This antibody Fv is designed to bind a bacterial toxin of the HicA family, the toxic half of a toxin–antitoxin pair. Everything said here about structure and binding comes from computer prediction; none of it has been measured.

Target (HicA family toxin): MAKLPVISGAEAVKTFERAGWRRDRQRGSHVVMLKKGEMASLSVPQHRELAPGTLRSLIRAARMTVDEFADLL

Starting design (heavy and light chains, each numbered sequentially): VH: EVQLVESGGGLVQPKGSLKLSCAASGFTFGFFRMNWVRQAPGKGLEWVARIDYSSDGGATYYADSVKDRFTISRDDSQSMLYLQMNNLKTEDTAMYYCVRRKVVVLGRSRIILLGYWGQGTLVTVSA VL: DIQMTQSTSSLSASLGDRVTISCRASQDINGKLNWYQQKPDGTVKVLIYYANKLYSGVPSRFSGSGSGTDYSLTISNLEQEDIATYFCQQYSEDSFTFGGGTKLEIK

Predicted structure:
């Protein structure tokens, strides 16, 4: 089972872009991302280091596995 | 569960051509870099080629021993990996494995392993 | 290009023995070395990653050590199922290089 990476919000946004998500708008310190065919949006905090719980929730919301996310970093 | 099934191996004469296929399932194929690794009879393992994600341009990389003769490609819609082998030589005789990497993260570091292997398909190049 | 050398191509040992398999890199690889087991049926599995970390599901009798250019795999209390060929492998973002392999036989 893959462990969560230690990454910034900006790195997470780039990784989700590789998974087909696109930036929609910025809401304060968060980047909101959308993907065609997905009902949910992602709200990615632009911290220099994302909390592990936050990252895990984003990956789950993106309907990805941790392995998929790690390979796209 | 990750499954990789190679096909297309067989007997071919020197200077001939052959195209190998690998059918992938159990994961989102387009999110992973894919590899071919081969093993000549009674010899060690040799990495042959890698292809990046299509979304990242699909860059390809080759071992010097096969460069300009082999072409790796992918079809993400069908979850297929391919290896086109041209101008085959007797030293290309080997079991060819389709391999997906596994990335292990340790904090900010990424460790890359060849974690998932198919059963292989045998290519024999003989006069 | 980084060359990986396993100076011993085959090794014969008895059940219960401790064996050590060596691997040398042509330049410092900073611990970026993995160990693989290939069973006689051709099945390949990861044993050790990042020089000394045990992969999930691998028995604790396997261990790795080394740094710089010199690395080793140790198998304690050798069992019949350990009959296999062992490969070291260095990695980078762009390529992988395997050692020549060390075939382990039980005498």
């Amino acid at each position: 089972m893959a462990k969560l990476p230690v990454i910034s919000g900006a790195e997470a946004v780039k990784t989700f872009e590789r998974a087909g998500w696109r930036r929609d708008r910025q809401r304060g310190s968060h980047v909101v991302m959308l993907k065609k065919g997905e009902m949910a949006s992602l709200s990615v905090p632009q911290h220099r280091e994302l909390a592990p719980g936050t990252l895990r929730s984003l990956i789950r919301a993106a309907r990805m596995t941790v392995d998929e996310f790690a390979d796209l970093l | 569960e990750v499954q990789l099934v190679e096909s297309g191996g067989g007997l071919v004469q020197p200077k001939g051509s052959l195209k190998l296929s690998c059918a992938a399932s159990g994961f989102t194929f387009g999110f992973f870099r894919m590899n071919w690794v081969r093993q000549a009879p009674g010899k060690g393992l040799e990495w042959v080629a890698r292809i990046d994600y299509s979304s990242d341009g699909g860059a390809t990389y080759y071992a010097d021993s096969v460069k300009d003769r082999f072409t790796i490609s992918r079809d993400d819609s069908q979850s297929m990996l391919y290896l086109q082998m041209n101008n085959l030589k007797t030293e290309d005789t080997a079991m060819y494995y389709c391999v997906r990497r596994k990335v292990v993260v340790l904090g900010r570091s990424r460790i890359i392993l060849l974690g998932y292997w198919g059963q292989g398909t045998l290519v024999t190049v003989s006069a | 290009d980084i060359q990986m050398t396993q100076s011993t191509s085959s090794l014969s040992a008895s059940l219960g023995d401790r064996v050590t398999i060596s691997c040398r890199a042509s330049q410092d690889i900073n611990g970026k070395l993995n160990w693989y087991q290939q069973k006689p049926d051709g099945t390949v599995k990861v044993l050790i990653y990042y020089a000394n970390k045990l992969y999930s599901g691998v028995p604790s009798r396997f261990s790795g050590s080394g740094s710089g250019t010199d690395y080793s795999l140790t198998i304690s209390n050798l069992e019949q199922e350990d009959i296999a060929t062992y490969f070291c492998q260095q990695y980078s973002e762009d390529s992988f290089t395997f050692g020549g392999g060390t075939k382990l036989e039980i005498k």

The starting design sits on the target mainly through its heavy chain. In CDR-H1, F31 packs against the target's A19, M64, E68 and L72, F32 lies against E68 and D71, and T28 hydrogen-bonds to E68. In CDR-H2, Y53 hydrogen-bonds to D71 and packs on L72, while S55 reaches the backbone of R18. The long CDR-H3 does the rest: R101 and K102 pair with the acidic D71 and D67, V103 packs on A70 and D71, V105 on P5, and R108 forms a salt bridge with E49. G107 and V6 hydrogen-bond backbone to backbone, and R110 touches L73. The target therefore offers acidic, basic and greasy patches close together. This design is the first incumbent, and each mutant is compared with the incumbent of the moment.

The first mutant carries two substitutions in heavy CDR-H3, V105Q and R110W. In the incumbent, V105 packs on the target's P5, while R110 packs on L73 and hydrogen-bonds to its backbone. Does V105Q/R110W damage binding to the target?

It does; binding is predicted to suffer badly, and the incumbent stays. The model does not settle on a position for either new side chain. One likely factor is that Q105 puts a polar group where a greasy one met P5, though the two substitutions cannot be separated.

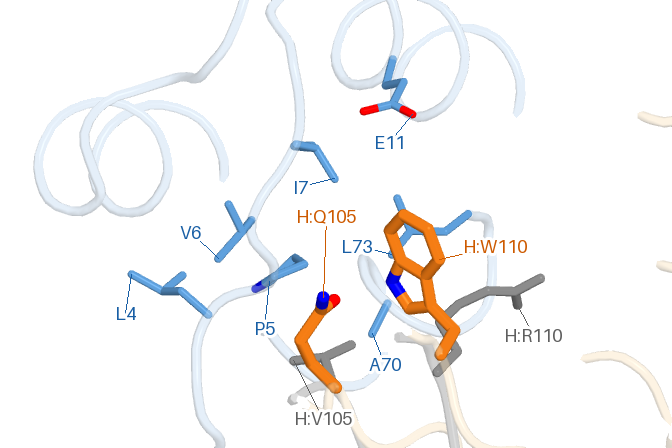
Heavy V105Q/R110W near target residues P5 and L73, with the old side chains in gray, the new ones in orange and the target's residues in blue. Only one of the repeated predictions is pictured each time, with dashes for its possible hydrogen bonds; some don't hold up in repeat predictions, and the text doesn't count them.

Now take S55G in heavy CDR-H2 with V103D in CDR-H3. S55 hydrogen-bonds to the backbone of the target's R18, and V103 packs on A70 and D71. Is S55G/V103D expected to increase the affinity of the binder for the target?

No; a large decrease is expected, and the incumbent is kept. Neither new residue is placed reliably. D103 would bring a negative charge towards the target's own D71, and repulsion between them may contribute.

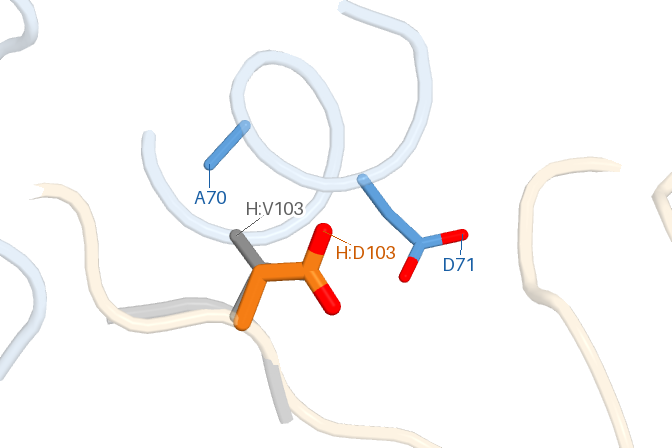
Heavy V103D, laid onto the earlier design's pose, beside target residues A70 and D71.

The next mutant returns to CDR-H3 with V103A and R110M. V103 still packs on A70 and D71, and R110 still holds L73 by packing and a hydrogen bond to its backbone. What does V103A/R110M do to the binding of the binder?

It impairs binding, according to the prediction, and the incumbent remains. The model leaves both new side chains uncertain. Alanine is smaller than valine, so it probably fills less of the space by A70 and D71; how much M110 adds to the loss is unknown.

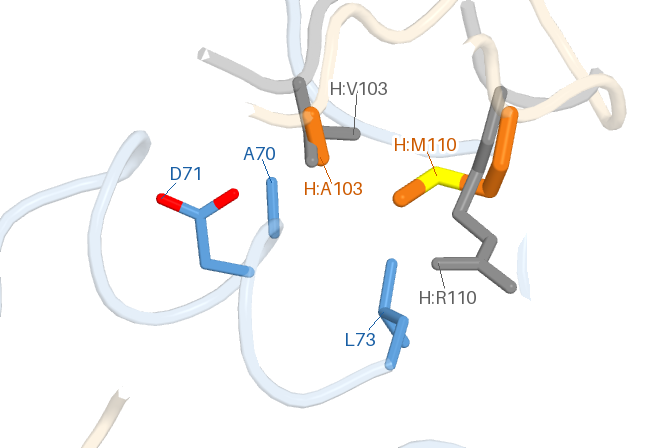
Heavy V103A/R110M near target residues A70, D71 and L73.

Next come two neighbours in heavy CDR-H3, G107S and R108G. G107 shares a backbone-to-backbone hydrogen bond with the target's V6; R108 packs on V6 and forms a salt bridge with E49. Assess whether G107S/R108G damages binding.

It does; weaker binding is predicted, and the incumbent stands. Neither S107 nor G108 keeps a lasting contact with the target. Glycine has no side chain with which to replace arginine's charge opposite E49, which probably matters, though G107S changes at the same time.

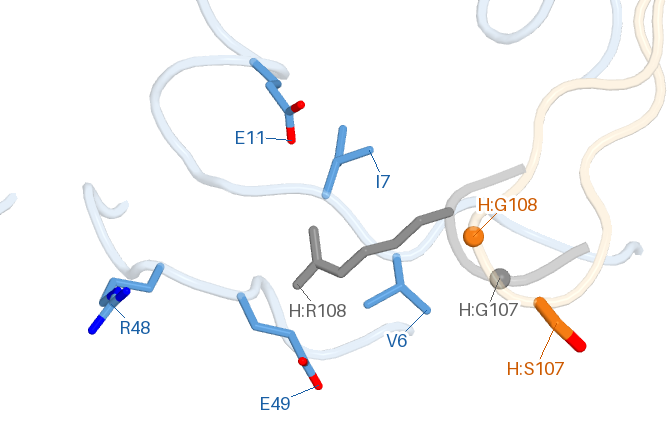
Heavy G107S/R108G near target residues V6 and E49.

Consider V103S with V105D, both in heavy CDR-H3. V103 covers A70 and D71 on the target, and V105 covers P5. Is V103S/V105D expected to increase affinity?

No; a decrease is expected, and the incumbent holds its place. The model is unsure where S103 and D105 lie. Both replace a greasy side chain with a polar or charged one, which probably suits packing surfaces poorly.

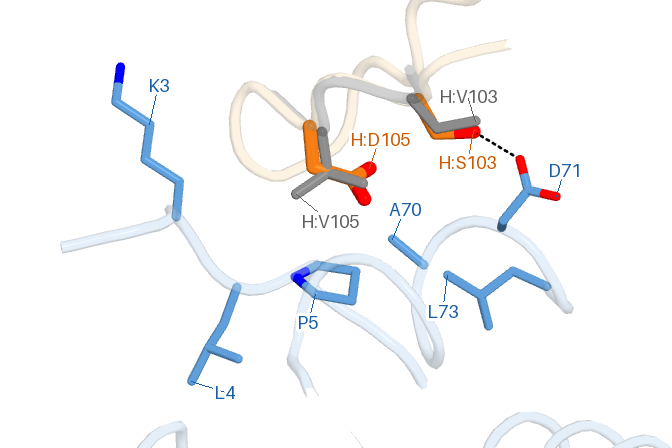
Heavy V103S/V105D near target residues P5, A70 and D71.

A related mutant combines V103T and V105E at the same two positions, again replacing the valines that pack on A70 and D71 and on P5. Explain what V103T/V105E does to binding.

It is predicted to impair binding, so the incumbent is unchanged. Again, neither new side chain has a dependable position. Threonine is close to valine in size but carries a hydroxyl, so the result hints that greasiness counts here as well as bulk; E105 may be responsible instead.

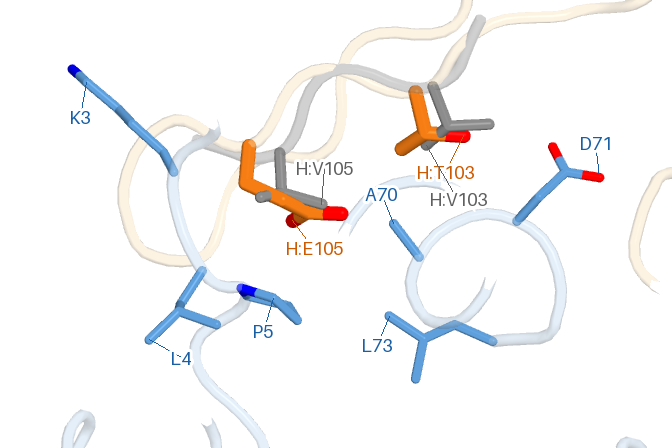
Heavy V103T/V105E near target residues P5, A70 and D71.

Attention moves to T28R in CDR-H1 and Y53F in CDR-H2. T28 hydrogen-bonds to the target's E68. Y53 hydrogen-bonds to both the side chain and backbone of D71 and packs on L72. Does T28R/Y53F damage binding?

It doesn't; binding is predicted to improve, and this mutant becomes the incumbent. R28 now forms a salt bridge with E68 and hydrogen-bonds to the backbone of R63. F53 gives up the hydrogen bonds but packs on D71 and L72. Elsewhere, heavy R33 gains a hydrogen bond to the backbone of D71 but lies close to the like-charged R18, and F31 loses M64. The new charge pairing at E68 is a plausible source of the gain, though the pair is untested separately.

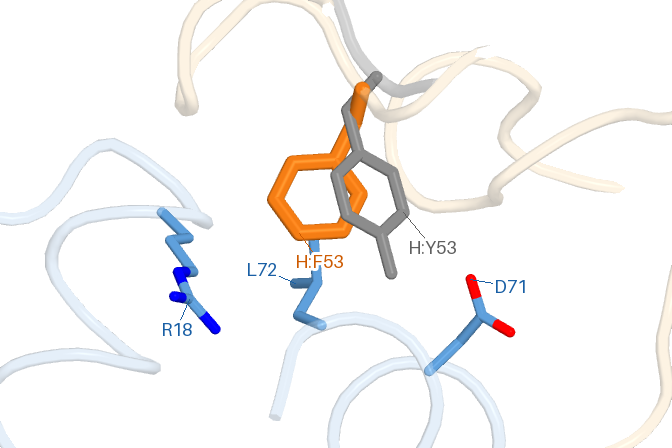
Heavy Y53F near target residues R18, D71 and L72.

The next mutant, built on the new incumbent, has F31D in CDR-H1 and V103Y in CDR-H3. F31 packs on A19, E68 and L72, and V103 on A70 and D71. Is F31D/V103Y expected to increase affinity?

No; a large decrease is expected, and the incumbent stays. Neither D31 nor Y103 is placed with any certainty. D31 swaps a greasy ring for a negative charge near the target's E68, a poor match on both counts.

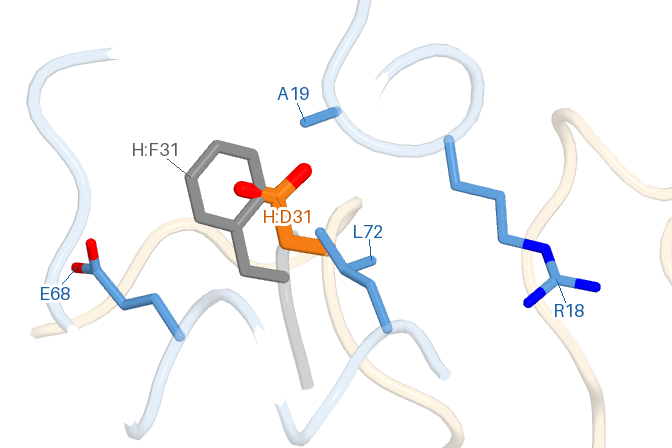
Heavy F31D near target residues A19, E68 and L72.

Then R33Y in CDR-H1 is joined with R110P in CDR-H3. R33 hydrogen-bonds to D71 through its own backbone, and its side chain bonds to the backbone of D71, but it sits near the like-charged R18. R110 packs on L73 and bonds to its backbone. What does R33Y/R110P do to binding?

It impairs binding severely in the prediction, and the incumbent is retained. The positions of Y33 and P110 are both unclear. Proline lacks a polar side chain to replace arginine's hydrogen bond, which may be part of the cause, but the contacts do not show which substitution is to blame.

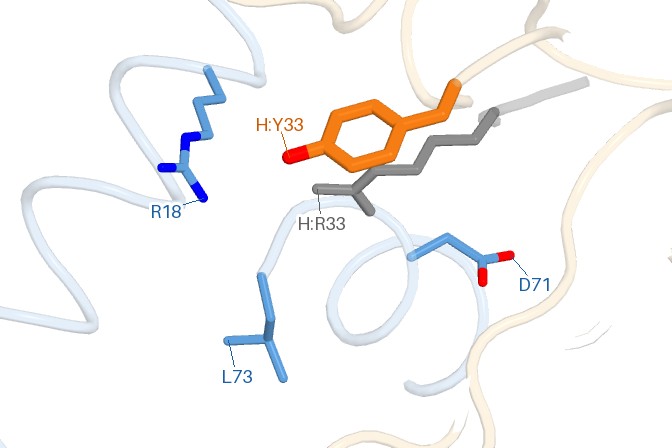
Heavy R33Y near target residues R18, D71 and L73.

Two adjacent CDR-H1 residues change next, F32Y and R33V. F32 packs on D67, E68 and D71, while R33 has the bonds to D71 and the nearness to R18 just described. Assess whether F32Y/R33V damages binding.

It doesn't; binding is predicted to improve, and this mutant is the new incumbent. Y32 packs on D71 and hydrogen-bonds to it, while V33 keeps no steady contact. D56 now packs on R18, and R101 bonds to the backbone of L73 but no longer packs on D71. S55 loses its hold on R18, and R28 comes near the like-charged K35. Tyrosine's hydroxyl, which phenylalanine lacks, may help beside D71. Relief of the charge clash at R33 is a weaker explanation, because R33Y removes that charge too.

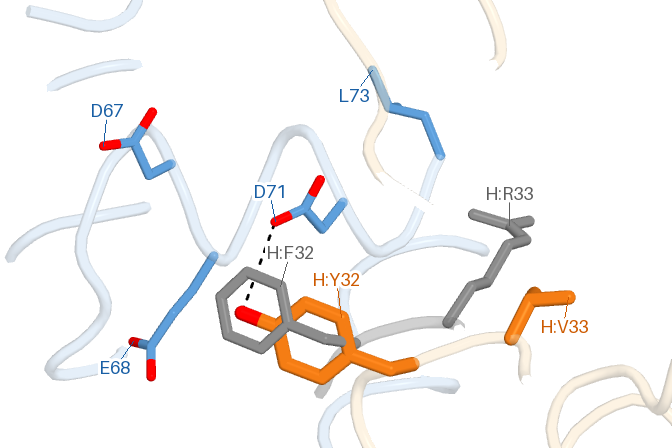
Heavy F32Y/R33V near target residues D67, E68 and D71.

S55V in CDR-H2 now meets K102R in CDR-H3. S55 makes only slight contact with E17 and R18, and K102 forms salt bridges with D67 and D71. Is S55V/K102R expected to increase affinity?

No; no real change is expected, and the incumbent is kept. V55 packs on R18, R102 holds the same two aspartates, and R110 gains a salt bridge with E11. Lysine and arginine carry the same charge, which fits the even result.

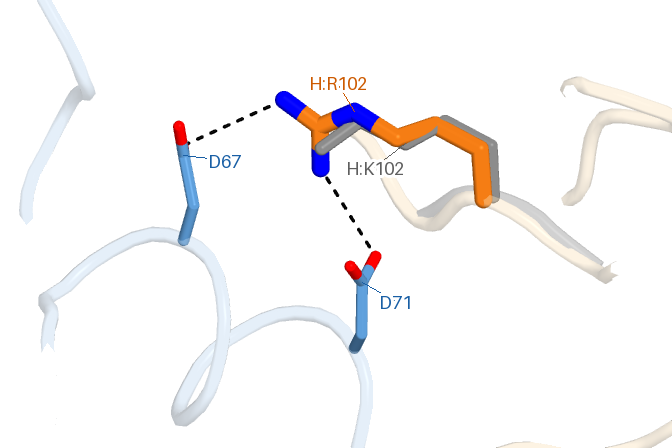
Heavy K102R near target residues D67 and D71.

Two CDR-H1 substitutions follow, R28G and F31L. R28 has a salt bridge with E68 and a hydrogen bond to the backbone of R63, but lies near K35. F31 packs on A19, E68 and L72. Explain what R28G/F31L does to binding.

It is predicted to impair binding, and the incumbent remains. G28 has no steady contact, L31 reaches only L72, and Y32 loses its hydrogen bond to D71. Leucine is smaller than phenylalanine and not aromatic, so it probably covers less of this patch, though losing R28 may matter too.

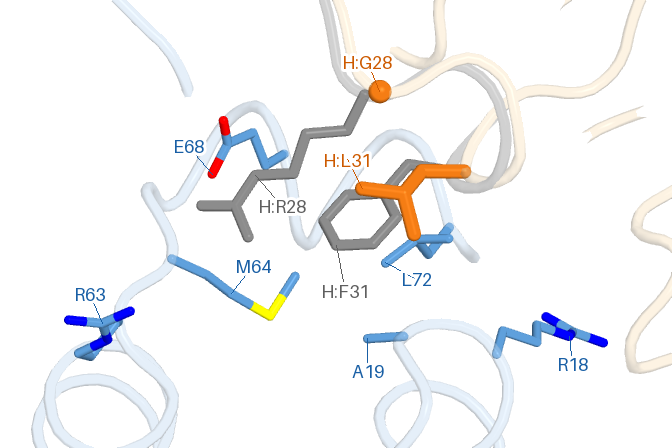
Heavy R28G/F31L near target residues A19, R63, E68 and L72.

Position 31 changes again, this time F31W, together with S55V in CDR-H2. F31 still packs on A19, E68 and L72, and S55 still makes only slight contact with E17 and R18. Does F31W/S55V damage binding?

It doesn't; binding is predicted to improve, and this mutant becomes the incumbent. W31 packs on A19, M64, E68 and L72, V55 packs on E17 and R18, and D56 gains a salt bridge with K14. In exchange, R28 loses its bonds to R63 and E68, and Y32 its hydrogen bond to D71. Tryptophan's larger aromatic surface is a likely contributor, particularly as S55V brought no gain alongside K102R.

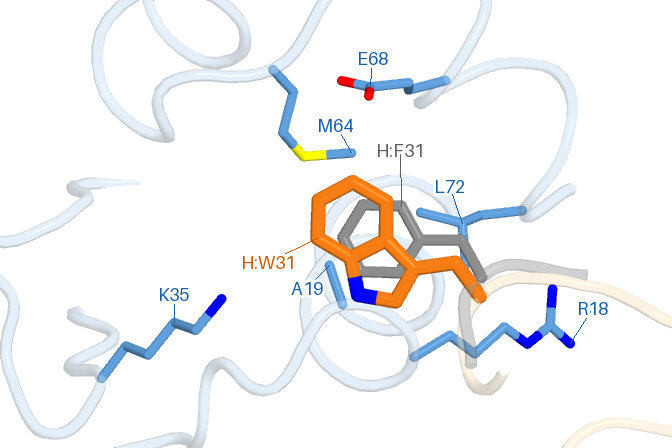
Heavy F31W near target residues A19, M64, E68 and L72.

The next mutant pairs D56E in CDR-H2 with R108N in CDR-H3. D56 forms salt bridges with K14 and R18 and packs on R18; R108 packs on V6 and pairs with E49. Is D56E/R108N expected to increase affinity?

No; a large decrease is expected, and the incumbent stands. E56 keeps R18 but loses K14, and N108 has only a faint contact with V6. Asparagine is uncharged and cannot replace the salt bridge with E49, a likely part of the loss.

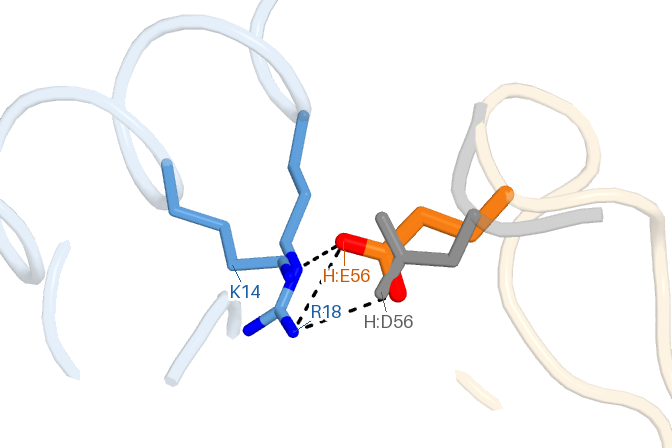
Heavy D56E near target residues K14 and R18.

The same two positions change once more, as D56N and R108K, with the same contacts at stake: K14 and R18 for D56, V6 and E49 for R108. What does D56N/R108K do to binding?

It impairs binding severely in the prediction, leaving the incumbent in place. N56 has little contact with R18, and K108 packs on V6 without the salt bridge to E49; V105 also packs on K3. Asparagine lacks the negative charge that suits K14 and R18, which probably hurts, though the share due to R108K is unknown.

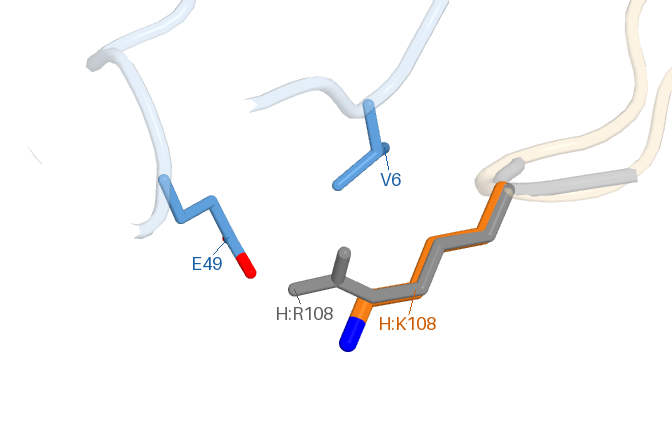
Heavy R108K near target residues V6 and E49.

The best design overall is therefore the F31W/S55V mutant, which also carries T28R, F32Y, R33V and Y53F and is predicted to bind far better than the starting design: VH: EVQLVESGGGLVQPKGSLKLSCAASGFRFGWYVMNWVRQAPGKGLEWVARIDFSVDGGATYYADSVKDRFTISRDDSQSMLYLQMNNLKTEDTAMYYCVRRKVVVLGRSRIILLGYWGQGTLVTVSA VL: DIQMTQSTSSLSASLGDRVTISCRASQDINGKLNWYQQKPDGTVKVLIYYANKLYSGVPSRFSGSGSGTDYSLTISNLEQEDIATYFCQQYSEDSFTFGGGTKLEIK

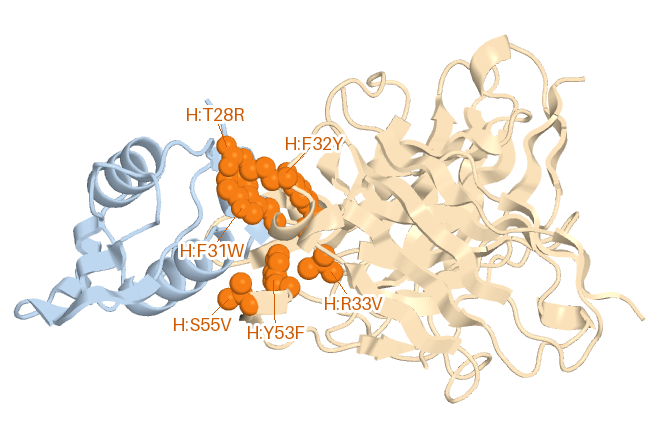
The whole final complex, with the target in pale blue, the binder in pale orange, and the side chains that differ from the start as orange spheres.

What does this target want from a binder? The predictions favor a large aromatic residue at heavy 31, over A19, M64, E68 and L72: tryptophan appears in a winning pair, leucine and aspartate in losing ones. Aromatic residues also suit 32 and 53, beside D71 and L72. Arginine at 28 arrives with a gain, but its salt bridge is later lost without harm to the overall prediction. Arginine at 33 is dispensable when valine replaces it alongside F32Y. Valine at 55 is acceptable, and aspartate at 56 suits the basic K14 and R18.

In CDR-H3, the predictions favor keeping valine at 103 and 105, against A70, D71 and P5; every polar, charged or resized replacement tried there sits in a losing pair. A positive charge at 102 suits D67 and D71. Arginine at 108 looks valuable for E49, since glycine, asparagine and even lysine all lose that salt bridge, and arginine at 110 is best left alone beside L73. Acids facing E68 or D71 are best avoided, as are polar groups against P5. Because substitutions were always made in pairs, these are leanings for single positions, not proofs.